Client: A glutamate on one helix of my target, a bacterial DUF86 domain-containing protein, faces the CDR3 loop of my nanobody. Residues are numbered sequentially along each chain, without an antibody scheme.

The target is: MRKDDLVRLRHMLDAAREAIGFVQCKRREDLDRDRLLVLGLVKAVEIIGEAAYQTSEEMRRQVPEIPWEDIIGMRHRLVHAYFDINLDILWNTIQEDLPPLVSTLERVLRKEQDH

The starting nanobody is: QVQLQESGGGLVQPGGSLRLSCAASGFEVYYSEMSWVRQAPGKGLEVVSDIQPDSGSTYYADSVRGRFTISRDNAKNTLYLQMNSLKPEDTAVYYCAKISNTLWAPRKVYRGPGTQVTVSS

Consultant: That is target E96, which forms a salt bridge with binder K98 and hydrogen bonds with binder S100 and Y110. Nearby, binder L103 and W104 cover a largely hydrophobic patch around target M74. All structures and binding changes here are computed, not measured.

Client: Binder T102 rests against target N92, T93 and D97, hydrogen bonding to D97. How does T102→K change affinity?

Consultant: It is predicted to lower it sharply. The nanobody has no reliable placement, perhaps because lysine is too long for the space threonine fills.

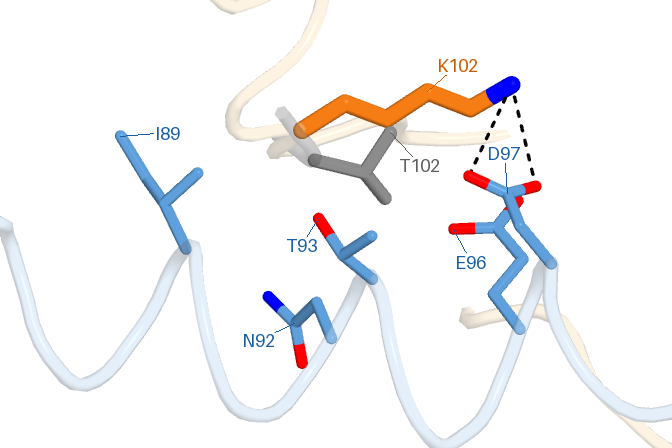
T102→K, with the old side chain gray, the new one orange, and target residues including N92, T93 and D97 blue. The close-ups each come from a single predicted structure, whose polar contacts are dashed; the text counts only contacts that most of the models share.

Client: Binder N101 touches target I89 and has a backbone hydrogen bond with N92. What happens to binding with N101→E?

Consultant: Predicted binding goes up, making this the current lead. Glutamate keeps the same contacts, so they do not explain the gain.

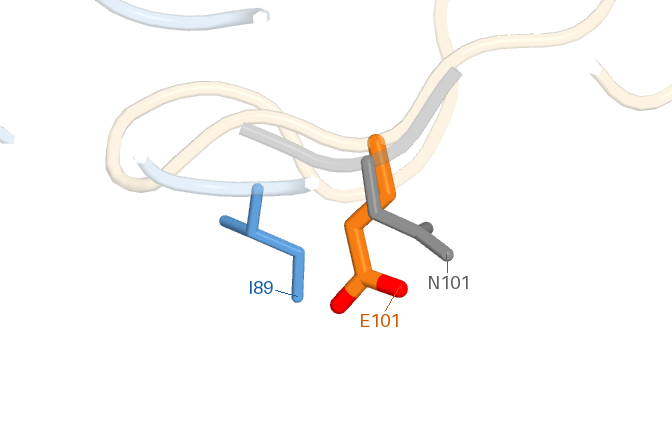
N101→E beside target I89.

Client: Binder S100 hydrogen bonds to target N92 and E96. Does S100→A help, hurt or do nothing?

Consultant: It hurts badly in the model. Alanine only grazes those residues, and since it is serine without the hydroxyl, the lost hydrogen bonds are the likely cause.

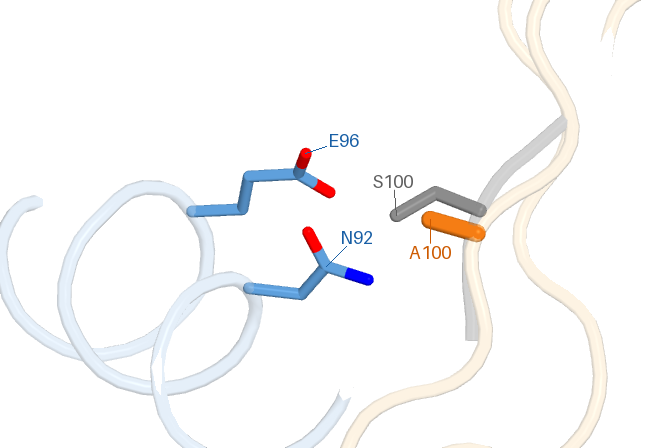
S100→A beside target N92 and E96.

Client: K98→N replaces the binder lysine paired with target E96. Is binding increased, decreased or unchanged?

Consultant: Greatly decreased, by prediction. Asparagine makes no lasting contact with the target. Short and neutral, it presumably lacks both the reach and the charge for that pairing.

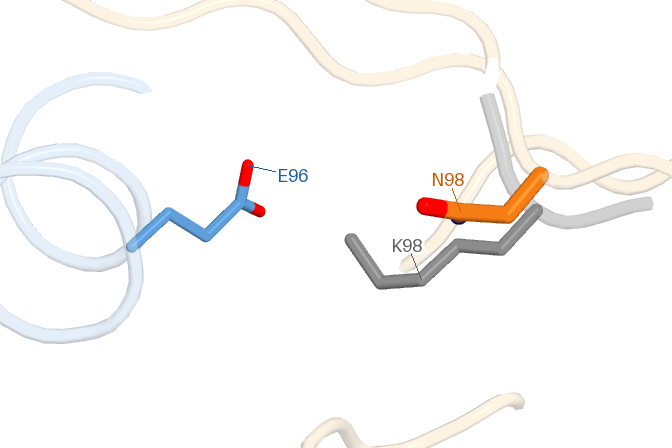
K98→N beside target E96.

Client: In CDR1, binder E28 forms a salt bridge with target R27 and a hydrogen bond with the backbone of target R28. How does E28→W, together with S100→I at the serine bonded to N92 and E96, change affinity?

Consultant: Expected affinity falls steeply, and no dependable bound arrangement emerges. Both mutations trade polar groups for hydrophobic bulk. Losing the hydroxyl may be enough, given the alanine result, so tryptophan's share is unknown.

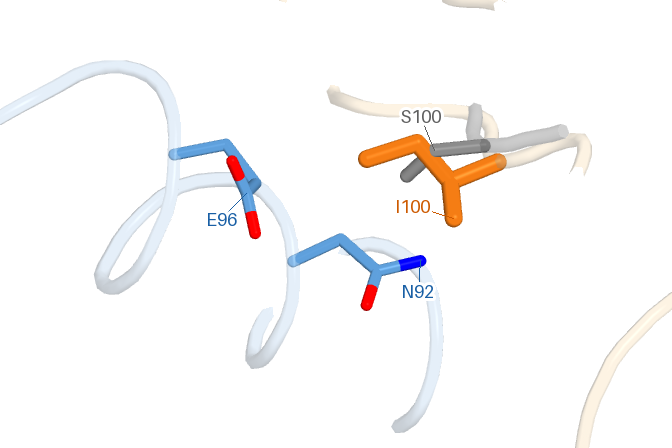
S100→I beside target N92 and E96.

Client: Binder W104 lies against target I48, D70, I71, M74, T93, D97, L98 and L101, while binder K108 pairs with D97. What happens with W104→M and K108→R?

Consultant: Modelled binding goes up, and both join E101 in the current lead. Methionine covers a smaller patch of target D70, I71, M74 and D97, while arginine forms salt bridges with both E96 and D97. Its broad charged group may suit those adjacent acids, though neither mutation is seen alone.

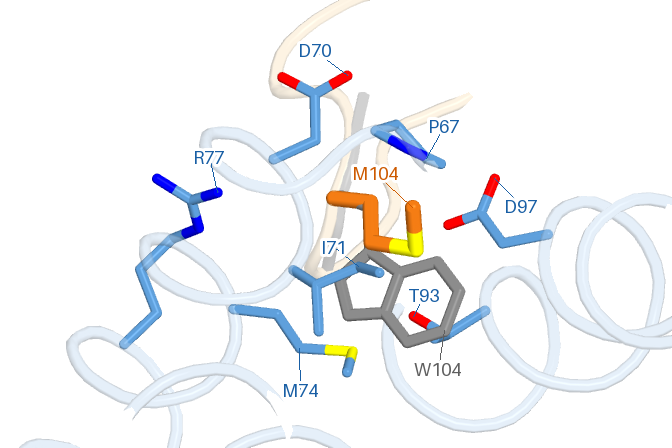
W104→M among target D70, I71, M74 and D97.

Client: Binder P53, in CDR2, just brushes target D88. How would you rate P53→L with S100→G, again at the serine bonded to N92 and E96?

Consultant: The pair is predicted to hurt severely. Leucine still only brushes D88, glycine holds no stable contact, and binder E28 loses its bond to the target R28 backbone. The missing hydroxyl is again a plausible cause, and glycine may also loosen the loop.

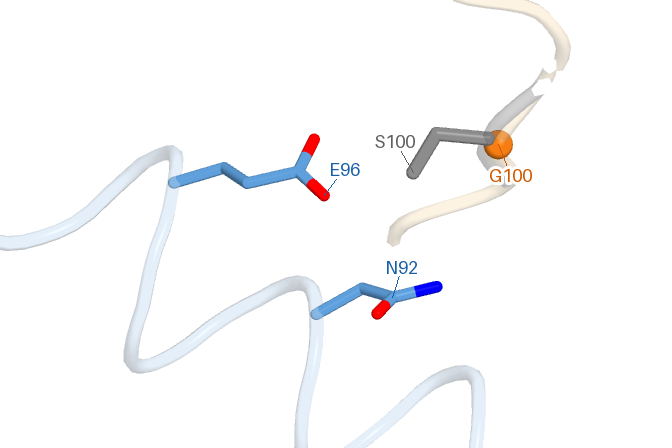
S100→G beside target N92 and E96.

Client: E28→D shortens the binder residue that meets target R27 and R28, and M104→F changes the one on D70, I71, M74 and D97. How do you classify the effect?

Consultant: Computed binding is decreased. Aspartate loses the glutamate's contacts and sits near target E29, where like charges may repel. Phenylalanine gains target T93 and L98 but leaves D70. Either change could be responsible.

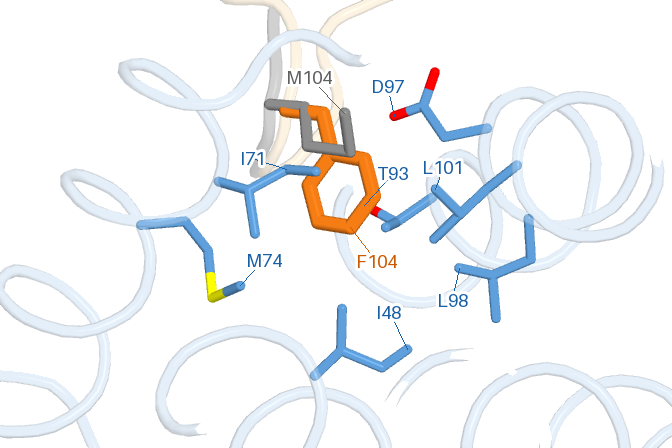
M104→F among target I71, M74, T93, D97 and L98.

Client: Binder Q52, in CDR2, has no regular partner on the target. How does Q52→K change affinity when paired with M104→F on the M74 patch?

Consultant: It lowers predicted affinity. Lysine finds no partner either, and phenylalanine adds target P67, T93, L98 and L101 while again leaving D70. Both phenylalanine variants fall behind, suggesting that the rigid ring fits less well than methionine despite touching more, although each carries another mutation.

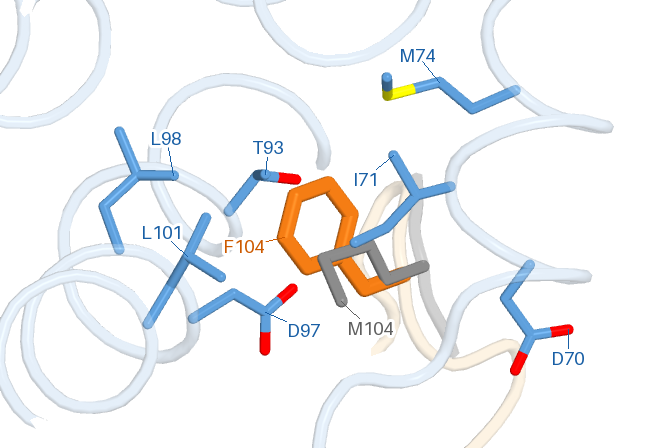
M104→F among target I71, M74, L98 and L101.

Client: Binder Y31, in CDR1, leans on target R28 and E29. What happens with Y31→E plus M104→L on the M74 patch?

Consultant: Binding is expected to go down. Leucine keeps methionine's partners. Glutamate touches target R28 and bonds to its backbone but leaves E29, while binder E28 loses its own bond to that backbone and binder S100 loses its bond to N92. Those losses may matter more than the leucine.

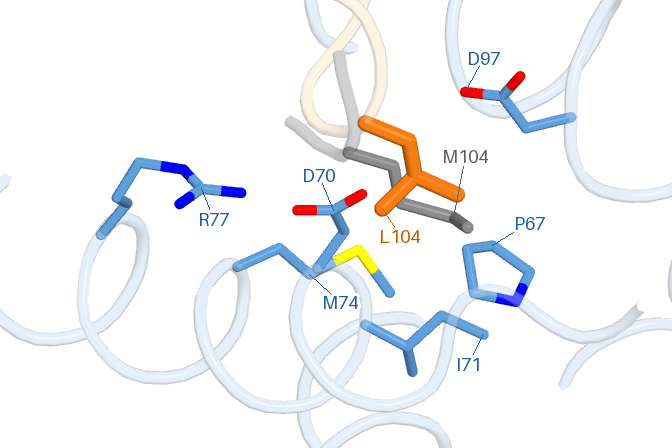
M104→L among target D70, I71, M74 and D97.

Client: Binder E33, in CDR1, makes no persistent target contact. Does E33→R help or hurt alongside M104→R, which replaces the methionine against I71 and M74?

Consultant: The combination hurts greatly in the prediction. With no trustworthy bound structure, there are no contacts to explain why, but placing a charge against hydrophobic residues could be costly.

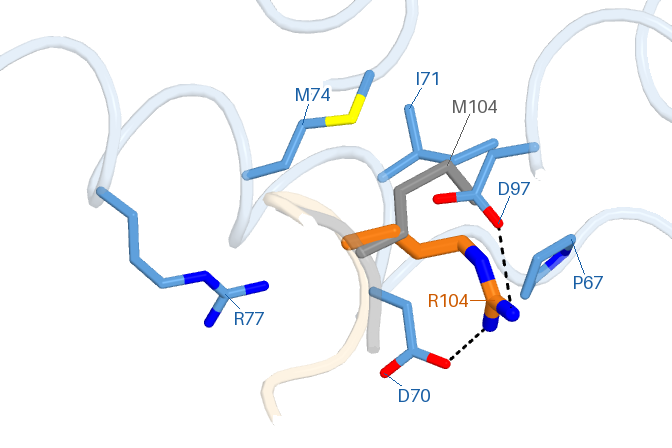
M104→R among target D70, I71, M74 and R77.

Client: In the current lead, binder T102 touches target N92, T93, E96 and D97, still bonding to D97. How do you classify T102→N?

Consultant: Predicted binding is greatly decreased. Asparagine hydrogen bonds to E96 and D97 but no longer rests on T93. Binder S100 loses its bond to N92, binder R108 loses its bridge to E96, and binder M104 trades target D70 for T93, L98 and a backbone bond with D97. The larger side chain seems to gain a bond at its neighbours' expense.

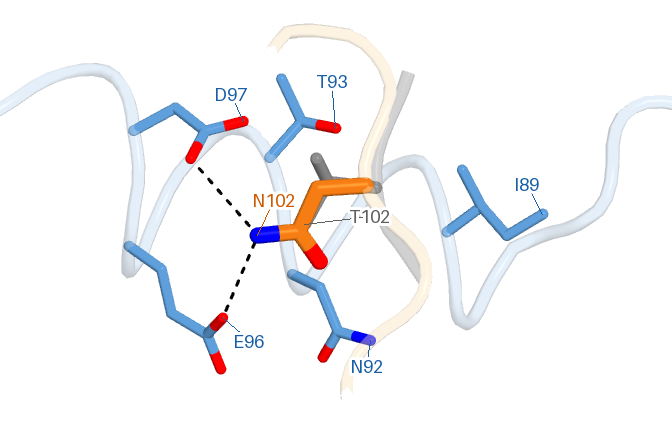
T102→N among target N92, T93, E96 and D97.

Client: Binder E101 touches target I89 and has a backbone bond with N92. How does E101→M change affinity together with T102→S, at the threonine bonded to D97?

Consultant: Modelled affinity drops. Methionine keeps the glutamate's contacts, and binder M104 gains a backbone bond with D97. Serine retains its hydrogen bond to D97 but loses close packing with E96 and D97. Threonine's methyl group may provide a snugger fit, though the other mutation could contribute.

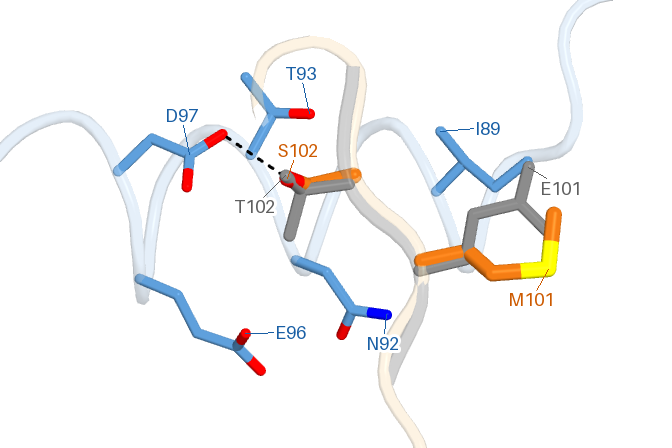
T102→S and E101→M near target I89, N92, T93 and D97.

Client: At those same positions, facing target I89 and D97, what happens with E101→I and T102→K?

Consultant: Computed binding goes far down, with no convincing placement of the nanobody. T102→K alone does the same to the starting design, so lysine is the likelier cause.

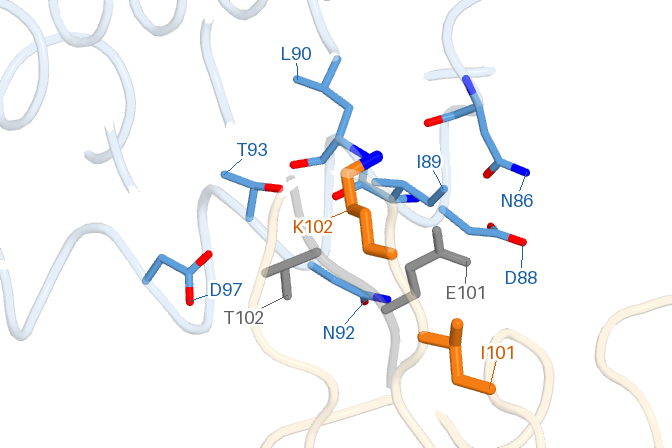
T102→K and E101→I, overlaid on the earlier design's pose, near target I89, N92, T93 and D97.

Client: Binder D54, in CDR2, has no consistent target contact, and binder A105 only skims target D97. How would you rate D54→H with A105→V?

Consultant: They are predicted to help greatly, and both enter the current lead. Histidine lies against target D88 and hydrogen bonds to it, while valine still only skims D97. Replacing an acid near D88 with a hydrogen bond donor is a plausible reason, but valine could also help by shaping CDR3.

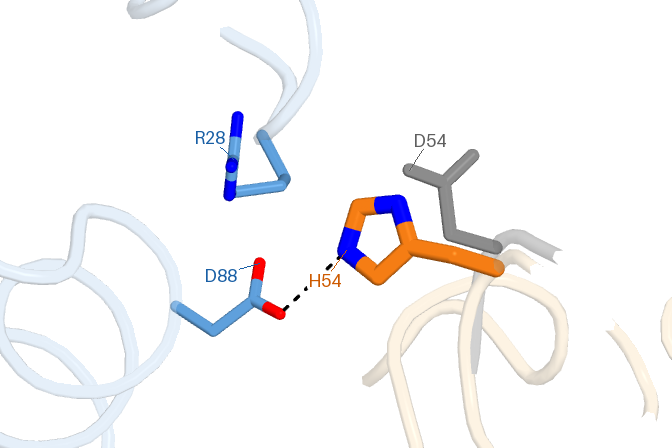
D54→H with target R28 and D88.

Client: Binder E28 now bonds to the target R28 backbone, and binder M104 touches P67, D70, I71, M74 and D97. Is binding increased, decreased or unchanged with E28→Y and M104→R?

Consultant: Strongly decreased, in the model. Tyrosine touches R28 without the hydrogen bond. Arginine forms salt bridges with D70 and D97 but loses I71. Both variants with this arginine fare poorly, so the bridges may not repay burying a charge, although neither isolates it.

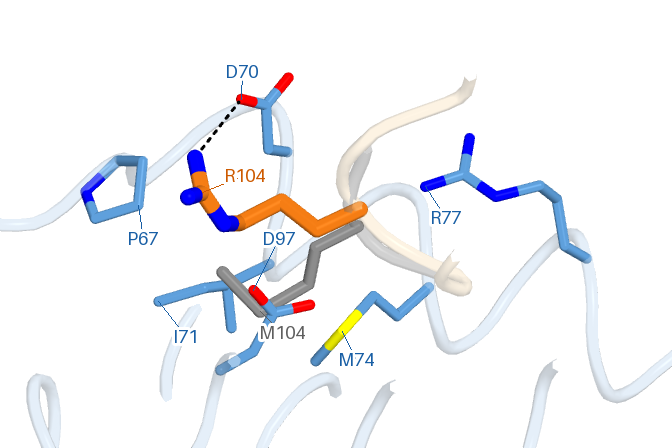
M104→R among target D70, I71, M74 and D97.

Client: Which design ranks best overall?

Consultant: The one carrying D54→H, N101→E, W104→M, A105→V and K108→R. It is predicted to bind far better than the start, with a confidently modelled interface.

Its sequence is: QVQLQESGGGLVQPGGSLRLSCAASGFEVYYSEMSWVRQAPGKGLEVVSDIQPHSGSTYYADSVRGRFTISRDNAKNTLYLQMNSLKPEDTAVYYCAKISETLMVPRRVYRGPGTQVTVSS

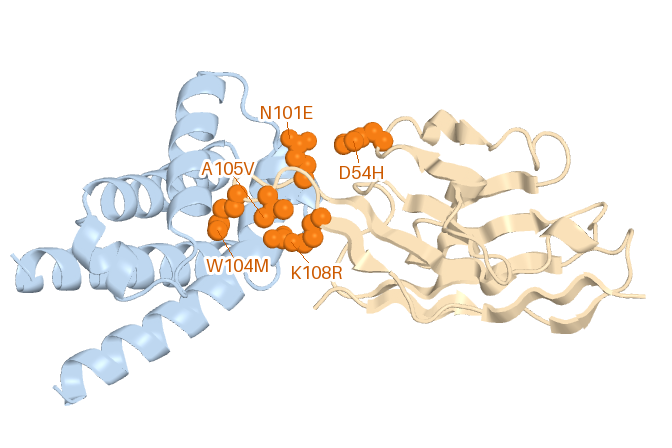
The final complex, with the target pale blue, the binder pale orange, and side chains that differ from the start as orange spheres.

Client: So what does this target want from a binder?

Consultant: The predictions favor a CDR3 that meets target E96 and D97 with long, positive side chains, binder K98 and R108, and with the hydroxyls of S100, T102 and Y110. Single mutations make the clearest case for K98, S100 and T102, and also favor glutamate over asparagine at binder position 101.

Around target M74, they favor hydrophobic cover from binder L103 and a flexible M104. Beyond CDR3, the best design offers H54 to target D88 and keeps binder E28 and Y31 against target R28. These preferences are less certain, because they rest on paired mutations, and L103, like Y110, is never varied.

The predictions argue against removing the hydroxyl at binder position 100, enlarging 102 or giving up the charge at 98, and more tentatively against phenylalanine, leucine or arginine at 104. Here, a new contact is not expected to pay if it displaces those around it.